Biochemist: The target is a 2'-5' RNA ligase family protein from Cellulosilyticum.

Target sequence: MKQRSIILIPQFRGIEMVENIRDKYDPLAHKVNAHITLVFPFCSTYSTRELELWLKKILKNVEPFEVELKGISMASNAFENYLFLNIVRGREEIMQLNETLYDGLLREFKSDLPYIPHMTLGKLQNKEELDAAYEEVKKLQNTFVARIDTVYIEEIDEDDSSIIEIAYNL

Starting minibinder: MRKIRLKFVGTKKMTRAEADEYQDELRRLAEKYEVVNPFPGPSILKSADDDDDEASVWLFEVSEE

In silico complex, binder last:
């Protein structure tokens, strides 16, 4: 039984600014690079080869696309408090990838919650810390532009570290 | 322990104070019941386009299993 997720790992000029923020606020900063999650963590017995064949089939007509990242959001639920870097262009393409990847093999893992494409900058322990971090980070005025040409399947180990299992070129 | 399911039913803009109170109500339910479909994402989202005192809140319908 392996825990996996499916992610984008955008490369862009200025990514060190994002990683510096993550170093301060994101417990995962040294376990996985800055990323956009397409399929949230799931446990399965699928082999690497099964996932490769499936991914090739379901993504065969998807072309590379550009994304633009800009602006900060606070995002919280009853237990967790996050800072997000927003995706302001390329959202529709990412939404379509999410929908496509949850159709078929991984359908049983799809939730009924809305999918919000984003890049996590931090996870804070409470709303006061979230508000303080937001006030500091919202000063980030940069627009980051990346070309998305690879979809990754990662294996997540017992200490939450990311191991790239599959890199599928679009 | 009694189990509940939270079904997403829509989004509403409200004040930050109203959003915090709604989230506190959901938290109290999760302390009393086992939530069988936990919240993998945000239920309150505030972006740069929102007014200073405004947030977007995901609304849930509660059902007992």
């Amino acid at each position: 039984m392996k825990q996996r997720s499916i992610i984008l790992i955008p490369q862009f000029r200025g990514i060190e600014m994002v990683e510096n923020i993550r170093d301060k606020y994101d417990p995962l900063a040294h376990k996985v690079n800055a990323h956009i999650t397409l399929v949230f963590p799931f446990c399965s017995t699928y082999s690497t080869r099964e996932l490769e064949l499936w991914l090739k089939k379901i993504l065969k007509n998807v072309e590379p696309f550009e994304v633009e990242l800009k602006g900060i959001s606070m995002a919280s639920n009853a237990f967790e408090n996050y800072l997000f870097l927003n995706i302001v262009r390329g959202r529709e393409e990412i939404m379509q990838l999410n929908e496509t990847l949850y159709d078929g093999l991984l359908r049983e893992f799809k939730s009924d919650l809305p999918y919000i494409p984003h890049m996590t900058l931090g996870k804070l322990q409470n709303k006061e810390e979230l508000d303080a971090a937001y006030e500091e980070v919202k000063k980030l005025q940069n627009t980051f532009v990346a070309r998305i040409d690879t979809v990754y399947i990662e294996e997540i180990d017992e200490d939450d570290s990311s191991i790239i299992e599959i890199a599928y070129n679009l | 322990m009694r189990k509940i399911r939270l079904k997403f039913v829509g989004t509403k803009k409200m004040t930050r104070a109203e959003a915090d109170e709604y989230q506190d109500e959901l938290r109290r339910l999760a302390e009393k019941y086992e939530v069988v479909n936990p919240f993998p994402g945000p239920s309150i989202l505030k972006s740069a386009d929102d007014d200073d005192d405004e947030a977007s809140v995901w609304l849930f319908e509660v059902s007992e299993e």

All structures and effects on binding discussed here are computed predictions, not laboratory measurements.

What is the verdict on the binder mutations D20->N/L45->F?

Structural biologist: Neutral, by prediction, so the starting design remains the current lead. F45 keeps the leucine's contact with target A75 and also reaches I116, while N20 trades a salt bridge to target K127 for a hydrogen bond. Gain and loss may cancel.

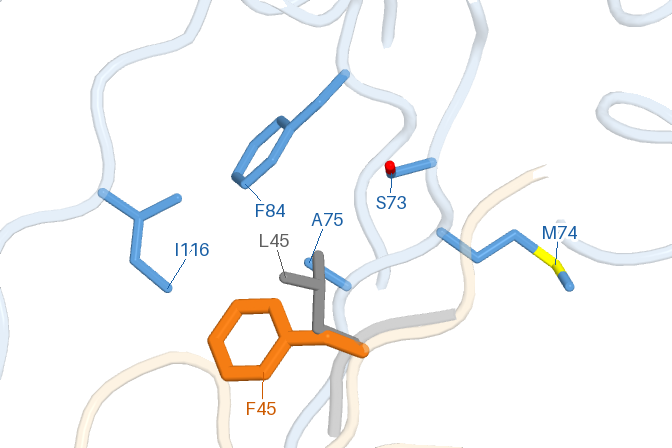
L45->F beside target A75, F84 and I116, with the old side chain gray, the new one orange and target residues blue. The close-ups each come from a single predicted structure, whose polar contacts are dashed; the text follows the consensus of the predictions, so the two can differ.

Biochemist: Tell me what K7->R/D24->E does to affinity.

Structural biologist: It leaves predicted affinity about unchanged, and neither mutation is kept. K7 and D24 only graze target D112 and K127, respectively, and their replacements find no lasting contact.

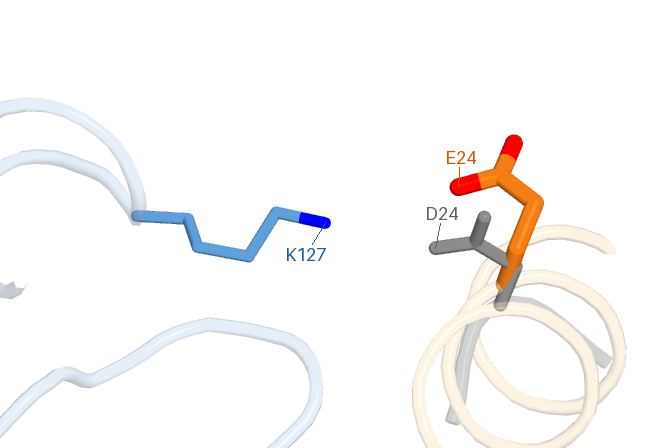
D24->E near target K127.

Biochemist: Would the binder bind better or worse after S43->T/L45->F?

Structural biologist: Better, as modelled, and this becomes the current lead. In the binder's second strand, T43 exchanges a backbone hydrogen bond with target S76 for packing against A75 and a hydrogen bond to N77. F45 again adds target I116. The extra nonpolar contact may help, though the credit belongs to the pair.

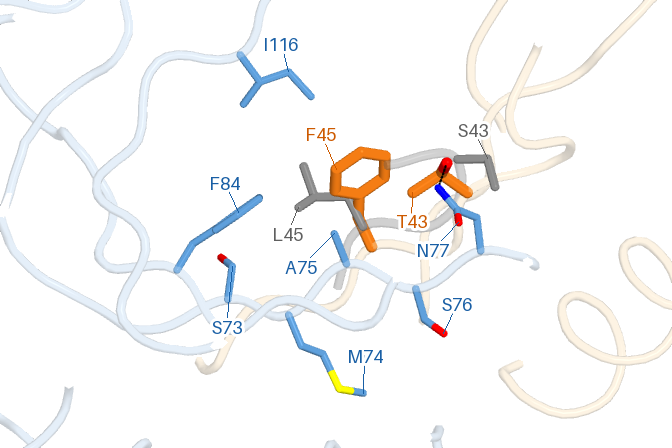
S43->T/L45->F beside target A75, S76, N77 and I116.

Biochemist: Does I44->V/F45->I give stronger binding than the current lead?

Structural biologist: No, predicted binding weakens. V44 preserves the backbone bond to target S76, but I45 only brushes A75 and I116, where the ring had packed. Binder T43 also loses its bond to target N77. Isoleucine may fit this patch poorly.

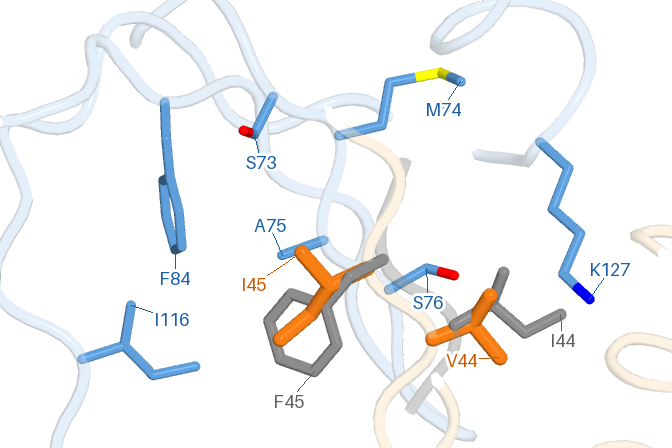
I44->V/F45->I near target A75, S76 and I116.

Biochemist: Is binding worse or better with R16->I/P42->S?

Structural biologist: Worse, in the prediction. I16, on the binder's first helix, cannot form arginine's salt bridge to target D131. Loop position 42 skims target S76 and N77 either way, but hydrogen bonds elsewhere to target N77 and Y134 disappear.

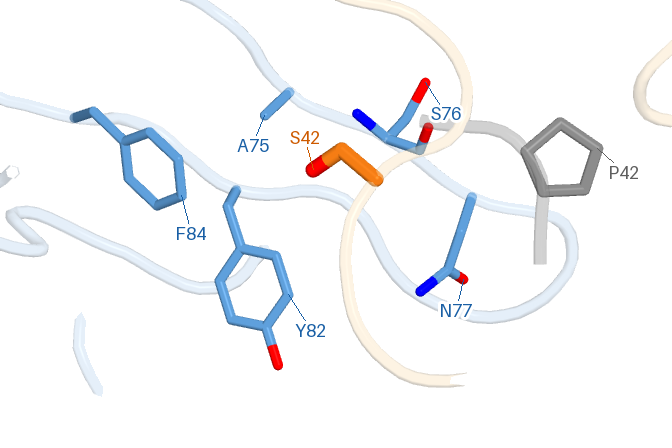
P42->S near target S76 and N77, with the old binder overlaid on the new pose.

Biochemist: Does I44->Y/W58->M raise, lower or preserve binding?

Structural biologist: It lowers predicted binding. Y44 adds packing against target S76, while M58, in the third strand, holds target L113 and P114 but loses I116. Tryptophan's broad ring probably covers that hydrophobic loop better.

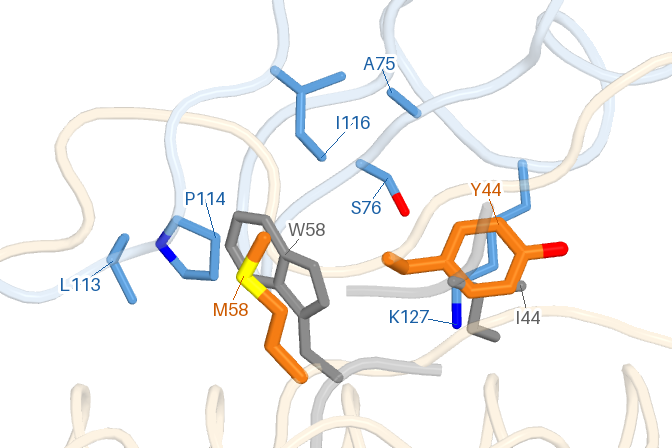
I44->Y/W58->M with target S76, L113, P114 and I116.

Biochemist: Your verdict on T43->L/S47->F?

Structural biologist: Detrimental, as computed. L43 rests against target N77 without threonine's hydrogen bond or its contact with A75. In the following binder loop, F47 and A48 both lose backbone bonds to target Y134. The added hydrophobic bulk apparently fails to compensate.

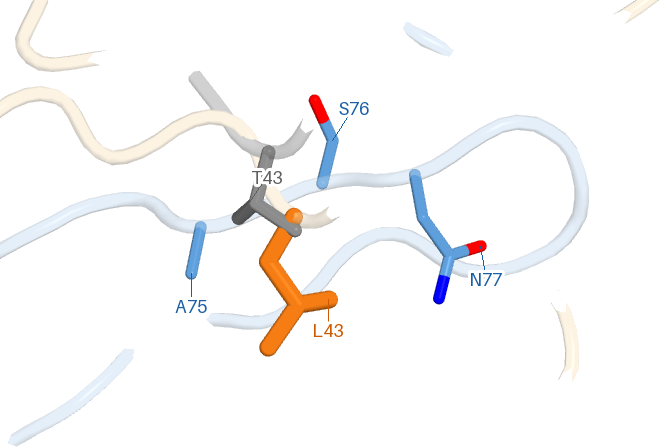
T43->L beside target A75, S76 and N77.

Biochemist: Does D20->I/F45->M strengthen binding?

Structural biologist: No, it is expected to weaken. I20 still touches target K127 but forfeits the salt bridge, and binder T43 loses its bond to target N77. M45 packs against target A75, F84 and I116, so the polar losses may be the cause.

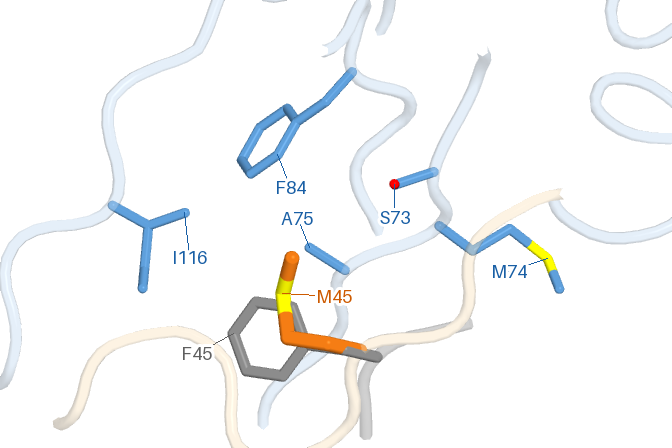
F45->M beside target A75, F84 and I116.

Biochemist: Would binding be better or worse after F8->Y/K46->Y?

Structural biologist: Better, by prediction, and both mutations join the current lead. Y46 keeps its backbone bond and packing with target M74, gives up Y134, and gains A75 packing plus hydrogen bonds to S76 and K127. Y8, in the first strand, touches target L113 as well as P114. A ring tipped with a hydroxyl plausibly suits the partly polar surface around position 46, although this trial isolates neither tyrosine.

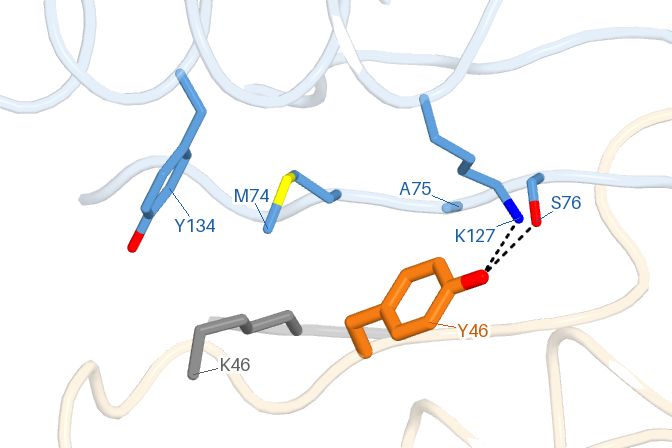
K46->Y among target M74, A75, S76, K127 and Y134.

Biochemist: Does R27->P/A30->G improve on the current lead?

Structural biologist: No, modelled binding weakens greatly. R27 hydrogen-bonds to the backbone of target A78 and lies against A78 and F79, whereas P27 hardly reaches A78. G30 loses alanine's contact with target F79. Proline and glycine also tend to destabilize helices, which may compound the damage.

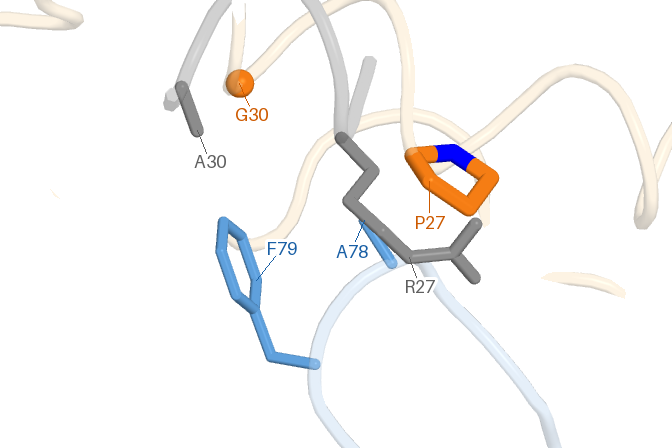
R27->P/A30->G near target A78 and F79.

Biochemist: Is binding worse or better with Y46->M/D50->L?

Structural biologist: Worse, according to the prediction. M46 retains target M74 but loses A75 and the hydrogen bonds to S76 and K127. In the binder loop, L50 gives up aspartate's bond to target Y134 and salt bridge to K138. Both mutations remove polar groups that had partners.

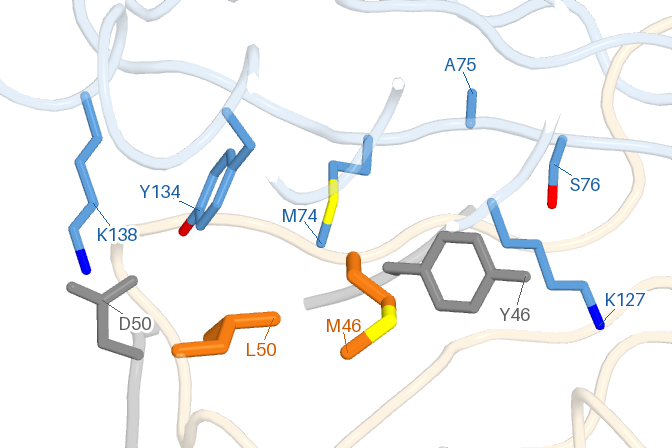
Y46->M/D50->L with target M74, S76, K127, Y134 and K138.

Biochemist: Tell me whether P42->A/Y46->D raises, lowers or preserves binding.

Structural biologist: It lowers predicted binding sharply. In the current lead, P42 nestles against target A75, Y82 and F84, and alanine loses that packing. D46 keeps only the contacts with target M74. The salt bridge from binder R16 to target D131 also breaks.

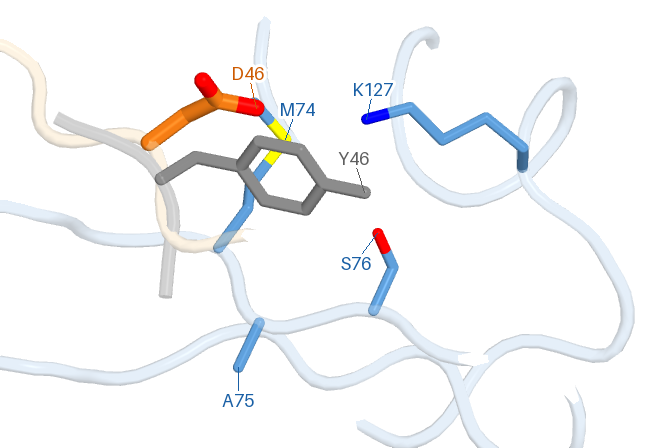
Y46->D near target M74, S76 and K127.

Biochemist: What is the verdict on F45->P/A48->E?

Structural biologist: Severely detrimental, as modelled. P45 loses the ring's packing against target A75, F84 and I116, while E48 finds no partner where alanine was already marginal. The binder shifts, breaking its salt bridges to target D131 and K127. Proline may distort the strand.

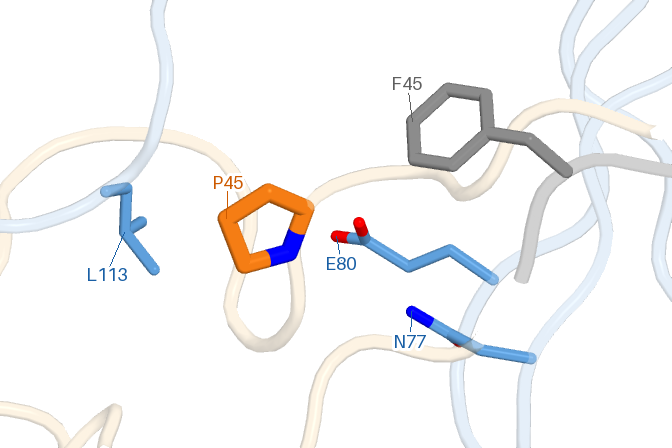
F45->P with target N77, E80 and L113, the old binder overlaid on the new pose.

Biochemist: What does P42->W/I44->L do to affinity?

Structural biologist: It lowers the expected affinity. W42 lies against target A78 and F79 instead of proline's A75, Y82 and F84, perhaps because it is too large for that spot. Binder G41 loses its backbone bond to target N77, while L44 keeps its own to S76.

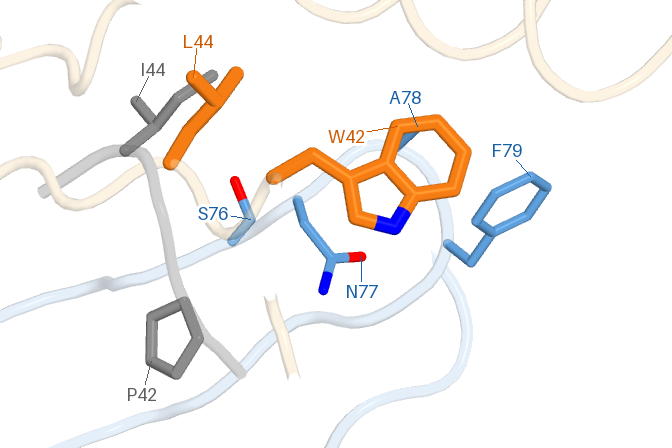
P42->W/I44->L near target S76, A78 and F79, with the old binder overlaid on the new pose.

Biochemist: Would the binder do better or worse after R27->M/P42->N?

Structural biologist: Far worse, by prediction. M27 touches target A78 but loses the hydrogen bond and F79, and N42 makes no stable contact. Backbone bonds from binder G41 and T43 to target N77 and S76 also vanish, suggesting that the loop and strand loosen together.

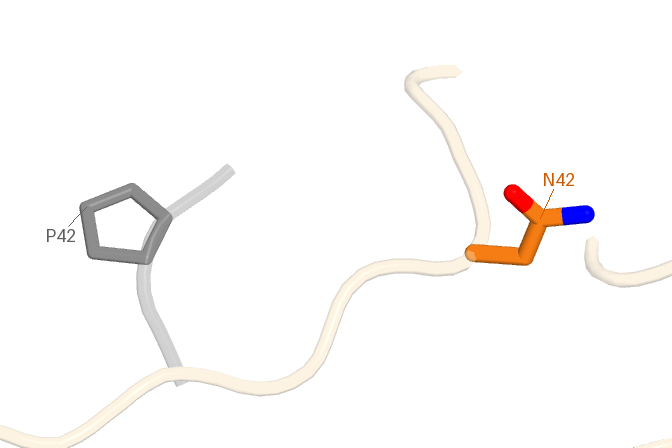
P42->N, with the old binder overlaid on the new pose and no target residue close enough to draw.

Biochemist: Does T43->S/A48->D bring stronger binding?

Structural biologist: No, predicted binding roughly matches the current lead, which stays. Serine and threonine both make the backbone bond to target S76 here. D48 gains packing against target S73 and a hydrogen bond to N86, and the contacts don't explain why no benefit follows.

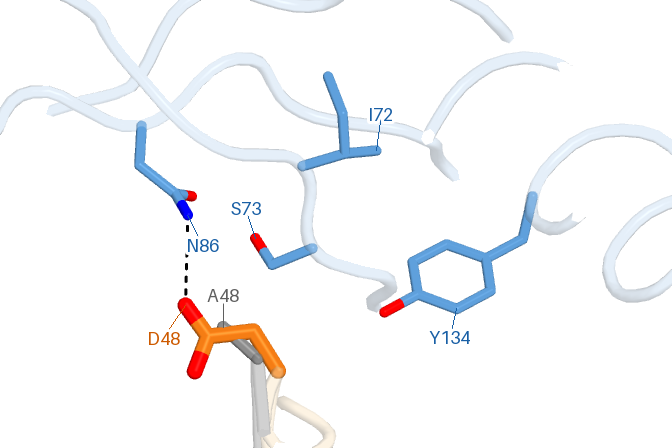
A48->D beside target S73 and N86.

Biochemist: Is binding worse or better with Q23->W/I44->M?

Structural biologist: Much worse, as computed. From the helix, Q23 hydrogen-bonds to target S76, K127 and the N77 backbone, whereas W23 keeps only packing against N77 and A78. M44 swaps its backbone bond to target S76 for contact with A75 and I116. Packing seems a poor substitute for this network.

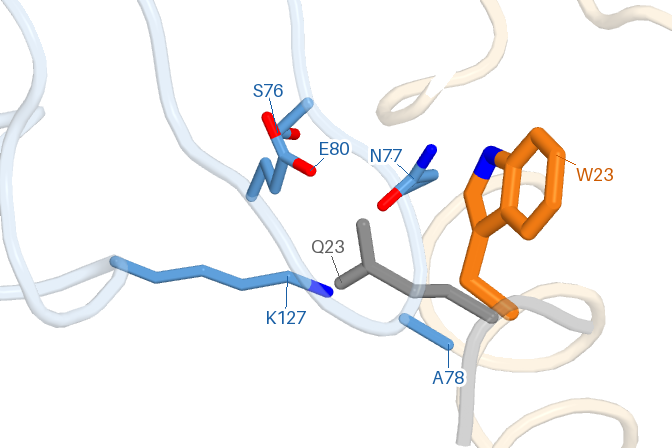
Q23->W among target S76, N77, A78 and K127.

Biochemist: Does T11->V/R27->Y raise, lower or preserve binding?

Structural biologist: It lowers modelled binding. Y27 touches target F79 but loses arginine's packing and hydrogen bond with A78. That probably matters more than V11 losing threonine's faint contact with target P114.

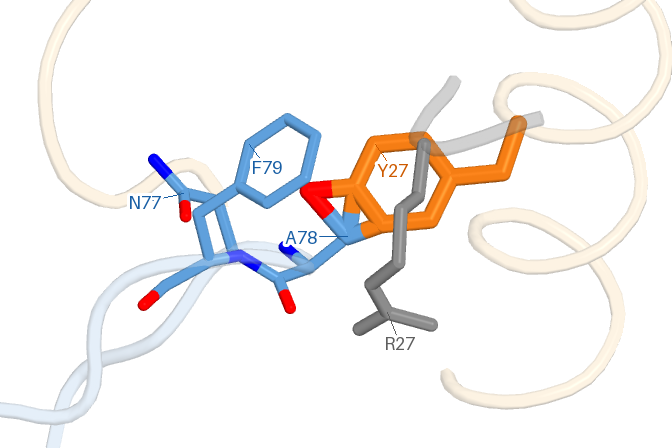
R27->Y beside target N77, A78 and F79.

Biochemist: Your verdict on A30->Y/I44->V?

Structural biologist: Beneficial, by prediction, and both are kept. Y30 meets target F79 as alanine did, possibly over a broader surface, and V44 keeps the backbone bond to target S76. Binder F39 replaces P40 against target L113, and P40 gains a backbone bond to target Y82, though binder Y46 loses its bond to target K127. I44->V also appeared in a losing pair, so its own effect is uncertain.

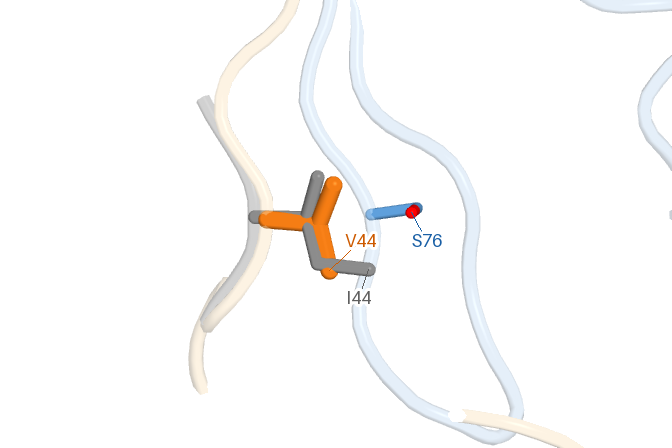
I44->V beside target S76.

Biochemist: Which design is best overall?

Structural biologist: That one, carrying F8->Y/A30->Y/S43->T/I44->V/L45->F/K46->Y. It is predicted to bind far better than the start, with a confidently modelled interface.

Final sequence: MRKIRLKYVGTKKMTRAEADEYQDELRRLYEKYEVVNPFPGPTVFYSADDDDDEASVWLFEVSEE

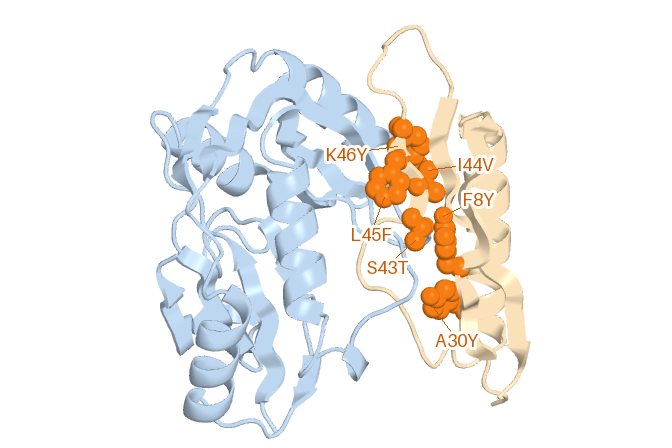
The final complex, with the target pale blue, the binder pale orange and side chains that differ from the start as orange spheres.

Biochemist: What does this target want from a binder?

Structural biologist: The mutations came in pairs, so individual preferences are inferences. The predictions favor a strand whose backbone pairs with target M74 and S76 through binder positions 43, 44 and 46. They favor F45 against target A75 and I116, Y46 for both packing and hydrogen bonding, and compact P42 against target A75, Y82 and F84. The binder's aromatic Y8, F39, W58 and F60 cover the target loop around L113.

On the helix, they favor Q23 for its hydrogen bonds, R27 and Y30 along target A78 and F79, and complementary charges: R16 for target D131 and D20 for target K127. In the binder loop, D50 likewise meets target K138. They disfavor proline in the contacting helix or strand, replacing P42, shrinking the interface aromatics, and exchanging partnered polar groups for hydrophobic bulk.